A phenylalanine on one of the target's helices marked the binding site, with a glutamine and a histidine on the same helix and a short strand and loop nearby. The target was a mycothiol-dependent maleylpyruvate isomerase metal-binding domain-containing protein from Nocardia, and the binder was a helical minibinder of 73 residues. All complexes were modelled, so both structures and binding outcomes were predictions rather than measurements.

Target sequence: MEITVLEELSRTWGERVAALTPEQWATPTRLPGWTVQDLVAHMAPDDQVLHFLRGQQVQAPTVTSSSQWLRRFNEPGGPAHTLADDVAAGAQQAAAVGAETLVRYFAEFGPAMIAEFRSAAPDAGLTHPILGTVSFQAIADTTTVEATVHLLDLIDAIGGAPVPPAGLRRTAEILAAVADPVDFIEAATGRSQARVLPVMR

Starting binder sequence: GLSDLSKKELSEFLDFTENKFGKIGRLWIIAMKKALEEGDEESEKRLKALVKAFENQFGDFVEEELKEFRKKR

This is the structural model for those sequences.
Amino acid sequence: MEITVLEELSRTWGERVAALTPEQWATPTRLPGWTVQDLVAHMAPDDQVLHFLRGQQVQAPTVTSSSQWLRRFNEPGGPAHTLADDVAAGAQQAAAVGAETLVRYFAEFGPAMIAEFRSAAPDAGLTHPILGTVSFQAIADTTTVEATVHLLDLIDAIGGAPVPPAGLRRTAEILAAVADPVDFIEAATGRSQARVLPVMR
Amino acid sequence: GLSDLSKKELSEFLDFTENKFGKIGRLWIIAMKKALEEGDEESEKRLKALVKAFENQFGDFVEEELKEFRKKR
């Protein structure tokens, strides 16, 4: 499948992580309670991501877009809200492997993950523990959103080069599609004062 | 397989292996733990489906972790 945007983001993450100084790893982010090391660990690919992507495929997955994924995760009472503490604890646990290991994870498993997406049919599916069944397209696009949003969190904490423009554009497209389209359009054109944001935590 | 474990053994395995799974695998662990804790008929059906799907998705990794669990108890 076409994966150019996610590939560029993956390279950007690997390069940024490899260049982090000891002081930068320890820097607090705008995510309460998260250091840069926690943020990096949350984003780091590992061999378990490869196990997931190489898992038994299913036909006709029910979640076929990142906007569907994000809408279900971020609706009131959804997993983005109910699992937030577990996600934070998981990032801290993953950070315990240490900065040198995290750098190696991006360098080794980043390209391997991209290769799996490139070889996959975008409409083939995998089982997801919360969403039921998800397509490779939905997984790749949701990873693109996560990579972009958290790269912005990293830049907020320690500065550096901007997010690749293609990543910003694709992520903005996906996030706009999470909102109700009439509500979004009226708010964006100034025809309504309705609050349609945020659409993601 | 994991389907051979009692609920108690499964709960112990999930605790044993929780910090050995990364982001996506940990989400599976959390979902199975929640279903175990709720314990009603619908949660038991969900748990069975989750366990089967987890084995299918993570095959050899689960098998390796289960061997280590049985050694260390």

Each mutant was made from the current lead, initially the starting design, and compared with it. The first, E18Y, changed a glutamate in binder helix 1 that only grazed target Q93. It was best regarded as neutral for predicted binding. The tyrosine brushed target D86, G90 and Q93 but packed firmly against none, which probably left its ring little to contribute.

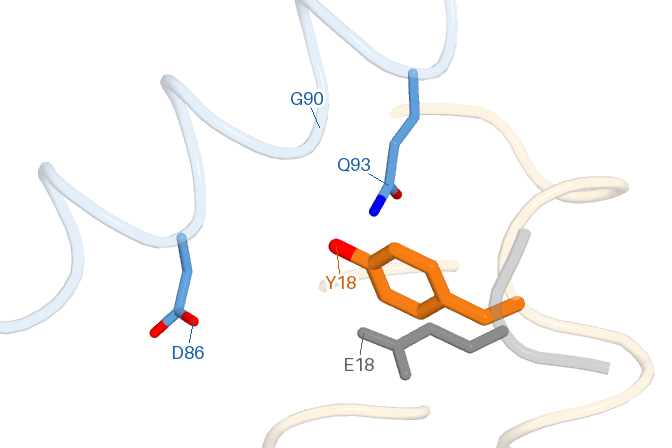
E18Y beside target D86, G90 and Q93, with the old side chain in gray, the new one in orange and target residues in blue. Only one of the repeated predictions is pictured each time, with dashes for its possible hydrogen bonds; the description keeps to bonds found in a majority of the models.

W28F altered a tryptophan in binder helix 2 that lay against target T127, H128 and P129. When this mutant was assessed, its computed binding was on par with that of the current lead. Phenylalanine gave up H128 but retained T127 and P129, suggesting that a smaller ring sufficed.

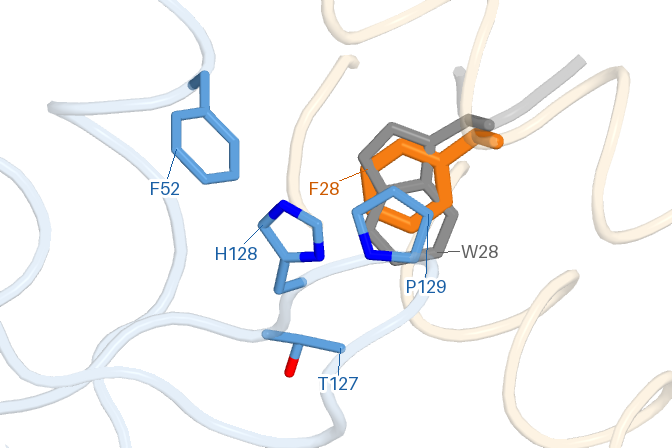
W28F with target F52, T127, H128 and P129.

F58R replaced a phenylalanine in binder helix 3 that packed against target Q48, H51 and F52. Judged against the current lead, it conferred diminished predicted binding. Arginine hydrogen-bonded to Q48 and rested on H51 but lost F52. A flexible, charged side chain was probably a poor substitute for nonpolar bulk here.

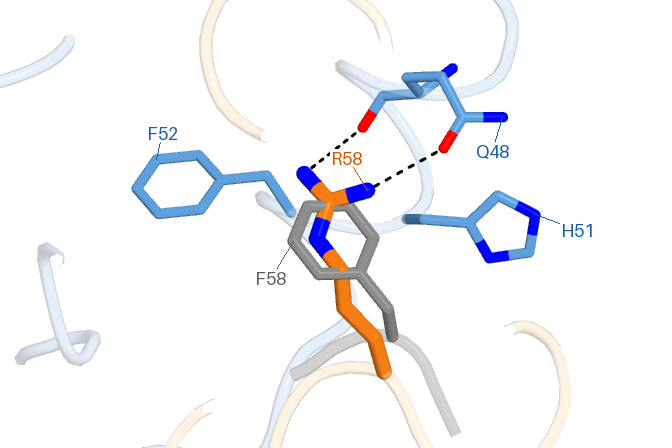
F58R with target Q48, H51 and F52.

F58I exchanged the same ring, with its contacts to Q48, H51 and F52, for a branched aliphatic group. The mutant was predicted to be as good a binder as the current lead. Isoleucine packed only on H51, but binder I24 now met Q48 and binder W28 met F52, so neighbouring residues may have compensated.

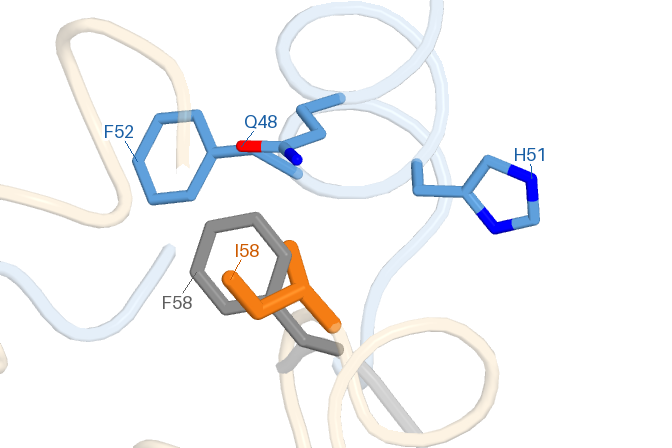
F58I with target Q48, H51 and F52.

N56D changed a helix 3 asparagine that lightly touched target G55 and Q56. Set against the current lead, the mutant proved indistinguishable in modelled binding. The aspartate made no lasting contact with the target, as suited a peripheral position.

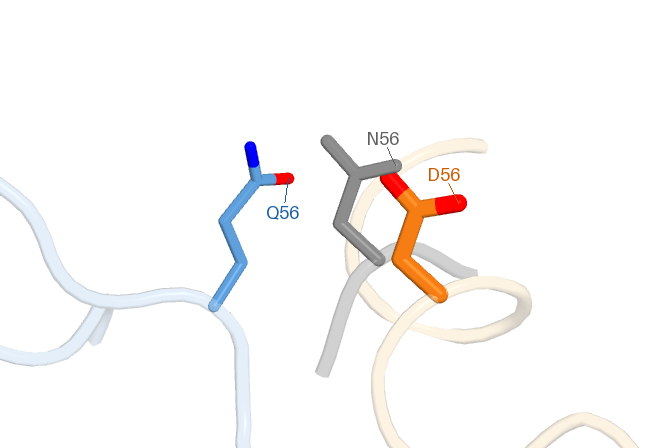
N56D near target Q56.

Q57F replaced the adjacent glutamine, which lay against target F52 and T127. With this change, affinity was expected to increase, and the mutant became the current lead. Phenylalanine kept both contacts and extended to G55 and L126, plausibly covering this largely nonpolar patch better than an amide could. Elsewhere, binder K23 and R26 gained hydrogen bonds to the target backbone, while binder residues 20 to 22 lost their hold on Q48.

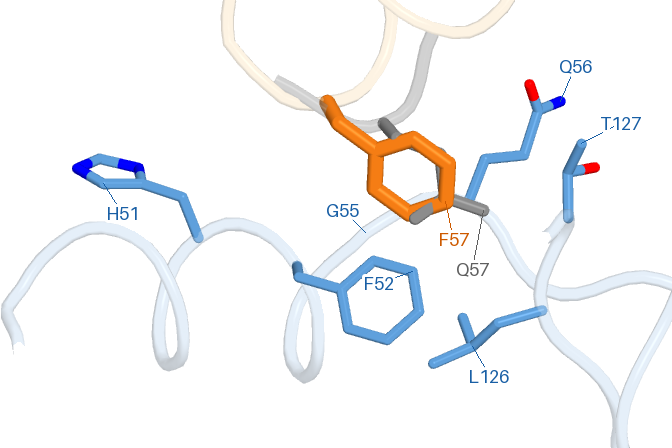
Q57F with target H51, F52, G55, Q56, L126 and T127.

W28Y revisited the helix 2 tryptophan, which now packed on target F52, T127, H128 and P129. The change amounted to an upgrade in predicted binding, and the current lead became Q57F+W28Y. Tyrosine stayed on P129 and hydrogen-bonded to the backbone of T127. Binder I24 reached H128, and the backbone bonds from binder K20 and G22 to Q48 returned, so the benefit may have come partly from a resettling of the interface.

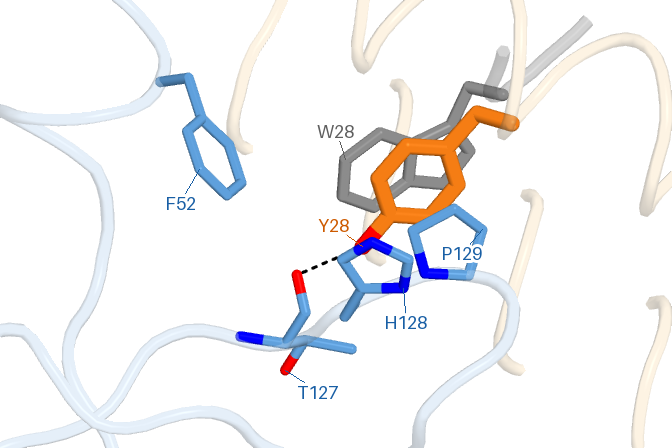
W28Y with target F52, T127, H128 and P129.

Y28F removed the hydroxyl from this tyrosine, the residue bonded to the T127 backbone and resting on P129. On assessment, computed binding matched that of the current lead, which kept its tyrosine. Phenylalanine held P129 without the hydrogen bond, while binder L27 gained a contact with P129 and binder N56 bonded to the backbone of target Q56. The hydroxyl alone therefore seemed insufficient to explain the preceding gain.

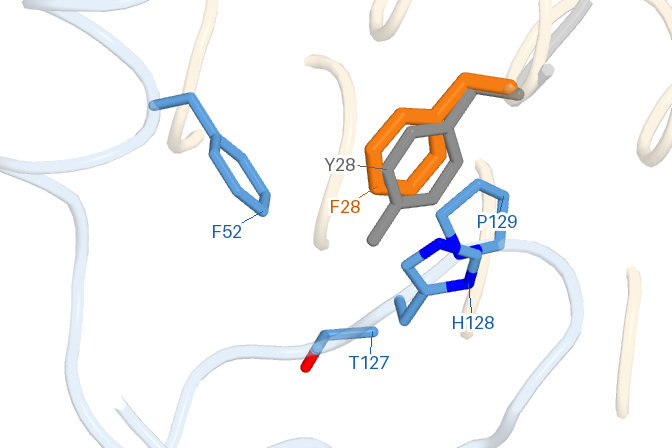
Y28F with target F52, T127, H128 and P129.

N19H changed a helix 1 asparagine that packed against target Q93. Relative to the current lead, it conferred no change in predicted binding. Histidine only skimmed Q93, implying that close packing there mattered little.

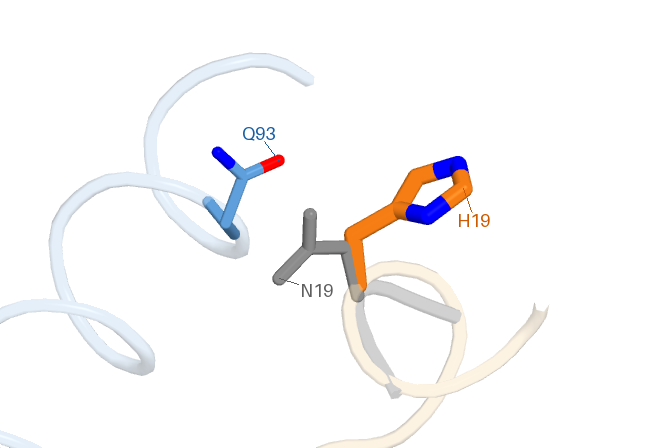
N19H beside target Q93.

G22T added a side chain in the loop between binder helices 1 and 2, where glycine had bonded to target Q48 through its backbone. The mutant was modelled as a better binder than the current lead and took its place. Threonine preserved the backbone bond and added hydrogen bonds to target D46 and Q48, which a small hydroxyl-bearing residue was apparently well placed to reach. Binder Y28 also gained a further bond to T127, although F57 lost its packing on that residue.

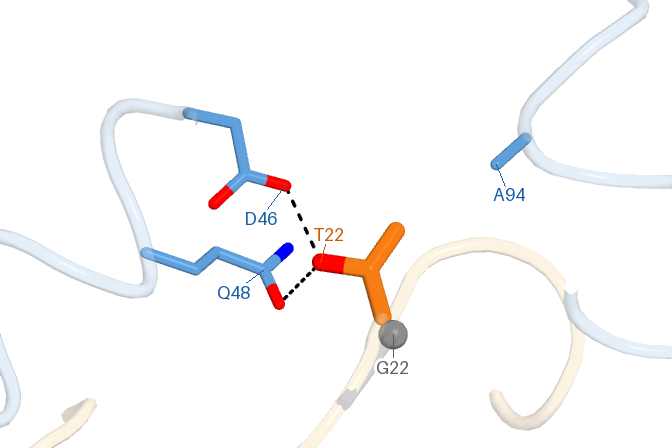
G22T with target D46, Q48 and A94.

F58Y added a hydroxyl to the helix 3 ring, which in this background packed on target Q48 and F52. Its predicted binding could not be told apart from that of the current lead. Tyrosine kept Q48 but not F52, and its retained bulk probably made it an adequate replacement.

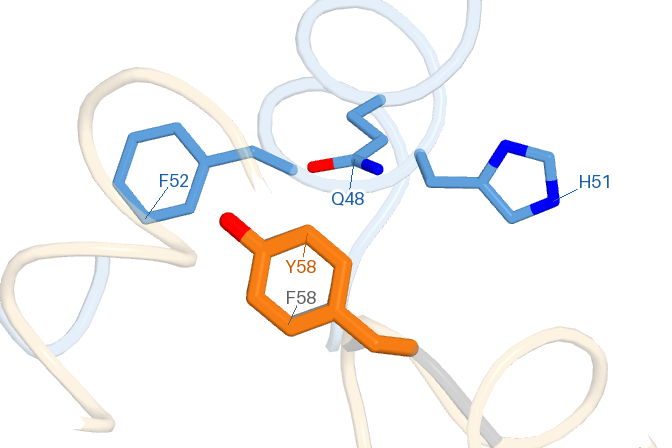
F58Y with target Q48, H51 and F52.

N19P replaced the helix 1 asparagine, which by now both packed on and hydrogen-bonded to target Q93. Affinity was expected to stay put. Proline, which cannot donate a hydrogen bond, made only glancing contact with Q93, again suggesting that this interaction was dispensable.

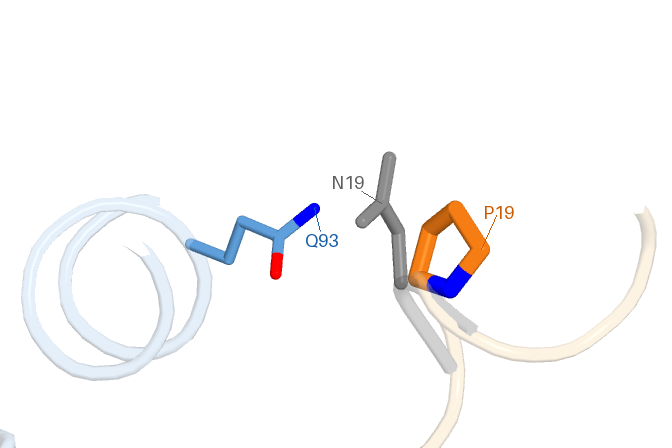
N19P beside target Q93.

F61L shrank a helix 3 residue that lay across target D47, Q48 and H51. This counted as a neutral change for computed binding. Leucine scarcely reached Q48, but new backbone bonds from binder N19 and F21 to Q93, and packing of binder A53 on T127, may have offset the loss.

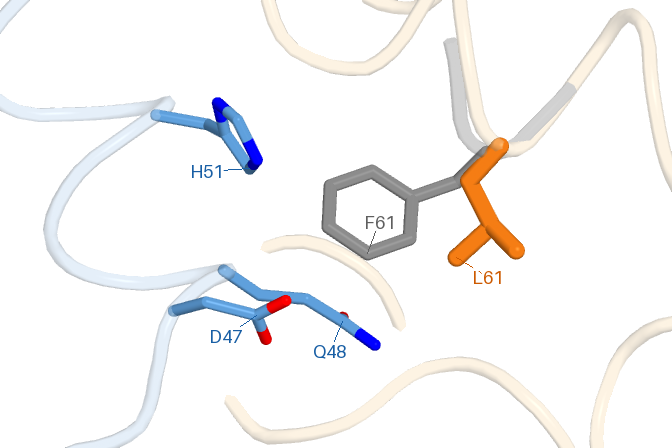
F61L with target D47, Q48 and H51.

A53S changed a helix 3 alanine in marginal contact with target T127. The mutant's predicted binding was level with that of the current lead. Serine hydrogen-bonded to T127, and binder F57 regained its packing there. The new bond perhaps did little more than replace bonds to water.

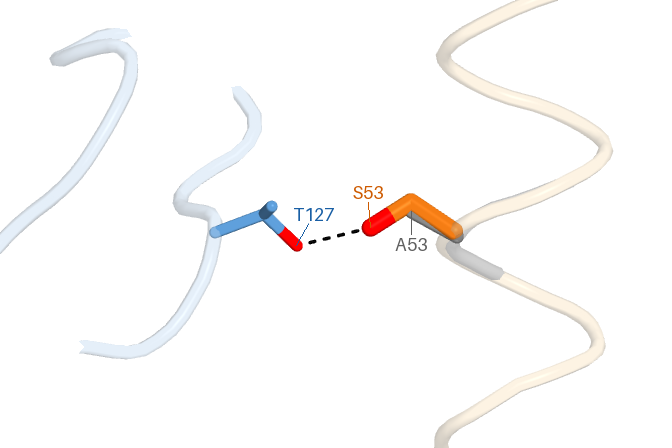
A53S beside target T127.

L27M altered a helix 2 leucine that loosely bordered target L83, H128, P129 and I130. Measured by the current lead's standard, it conferred no change in modelled binding. Methionine packed against target F73, P129 and I130, while binder N19 lost its bond to Q93. The contacts did not make clear why the closer packing went unrewarded.

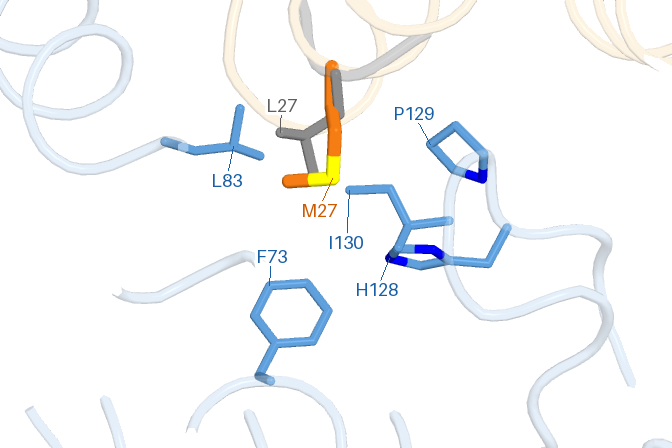
L27M with target F73, L83, H128, P129 and I130.

I24Y enlarged a helix 2 residue that packed on target F52, H128 and P129. The mutant was predicted to bind as well as the current lead. Tyrosine kept F52 and H128 and traded P129 for target W69, apparently an even exchange.

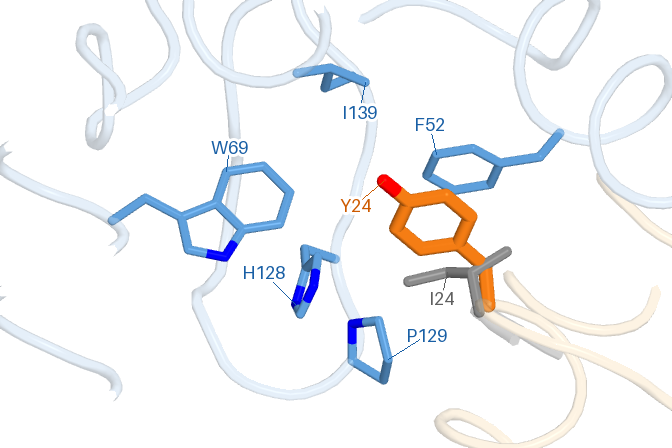
I24Y with target F52, W69, H128, P129 and I139.

F58T put a small polar residue in place of the helix 3 ring that rested on target Q48 and F52. Set against the current lead, its predicted binding was far inferior. Threonine merely grazed H51, and hydrogen bonds from binder N19 to Q93, T22 to Q48 and Y28 to T127 were lost. Since isoleucine and tyrosine had been tolerated and arginine had not, the position seemed to need a sizeable, mostly nonpolar side chain, which may have steadied the surrounding contacts.

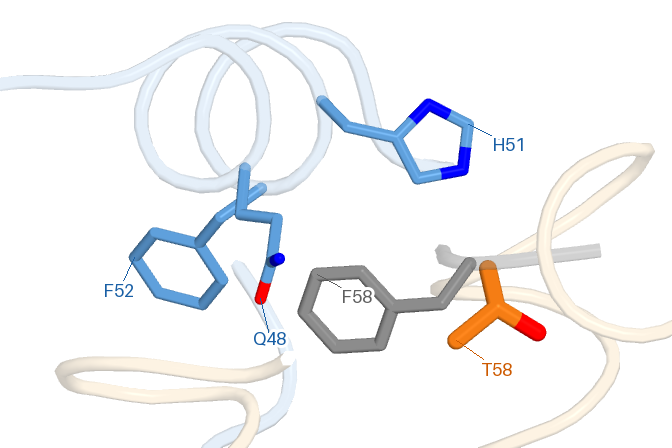
F58T with target Q48, H51 and F52.

The best design overall was Q57F+W28Y+G22T. Its predicted binding was far better than that of the starting design, and its interface was modelled with confidence.

Final binder sequence: GLSDLSKKELSEFLDFTENKFTKIGRLYIIAMKKALEEGDEESEKRLKALVKAFENFFGDFVEEELKEFRKKR

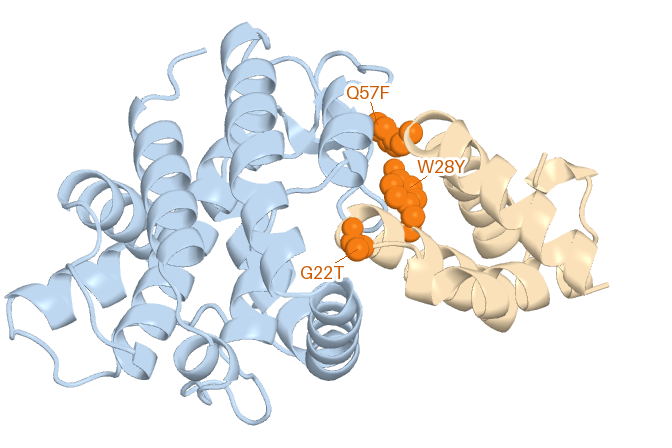
The final complex, with the target in pale blue, the binder in pale orange and the side chains that differ from the start as orange spheres.

Taken together, the predictions favored nonpolar cover around target F52, flanked by hydrogen bonds. They preferred phenylalanine at binder position 57, against target F52, G55 and L126, and threonine at position 22, bonded to target D46 and Q48. At position 28 they favored a single aromatic ring on target P129, with tyrosine improving on tryptophan and phenylalanine matching tyrosine once F57 was present. Position 58, beside target Q48 and F52, called for hydrophobic bulk, as offered by phenylalanine, tyrosine or isoleucine. Binder I24 and F61 added packing but tolerated the substitutes tried, and the changes at positions 18, 19, 27, 53 and 56 made no appreciable difference. The choices to avoid were charged or small polar residues at position 58, where arginine weakened predicted binding and threonine weakened it severely.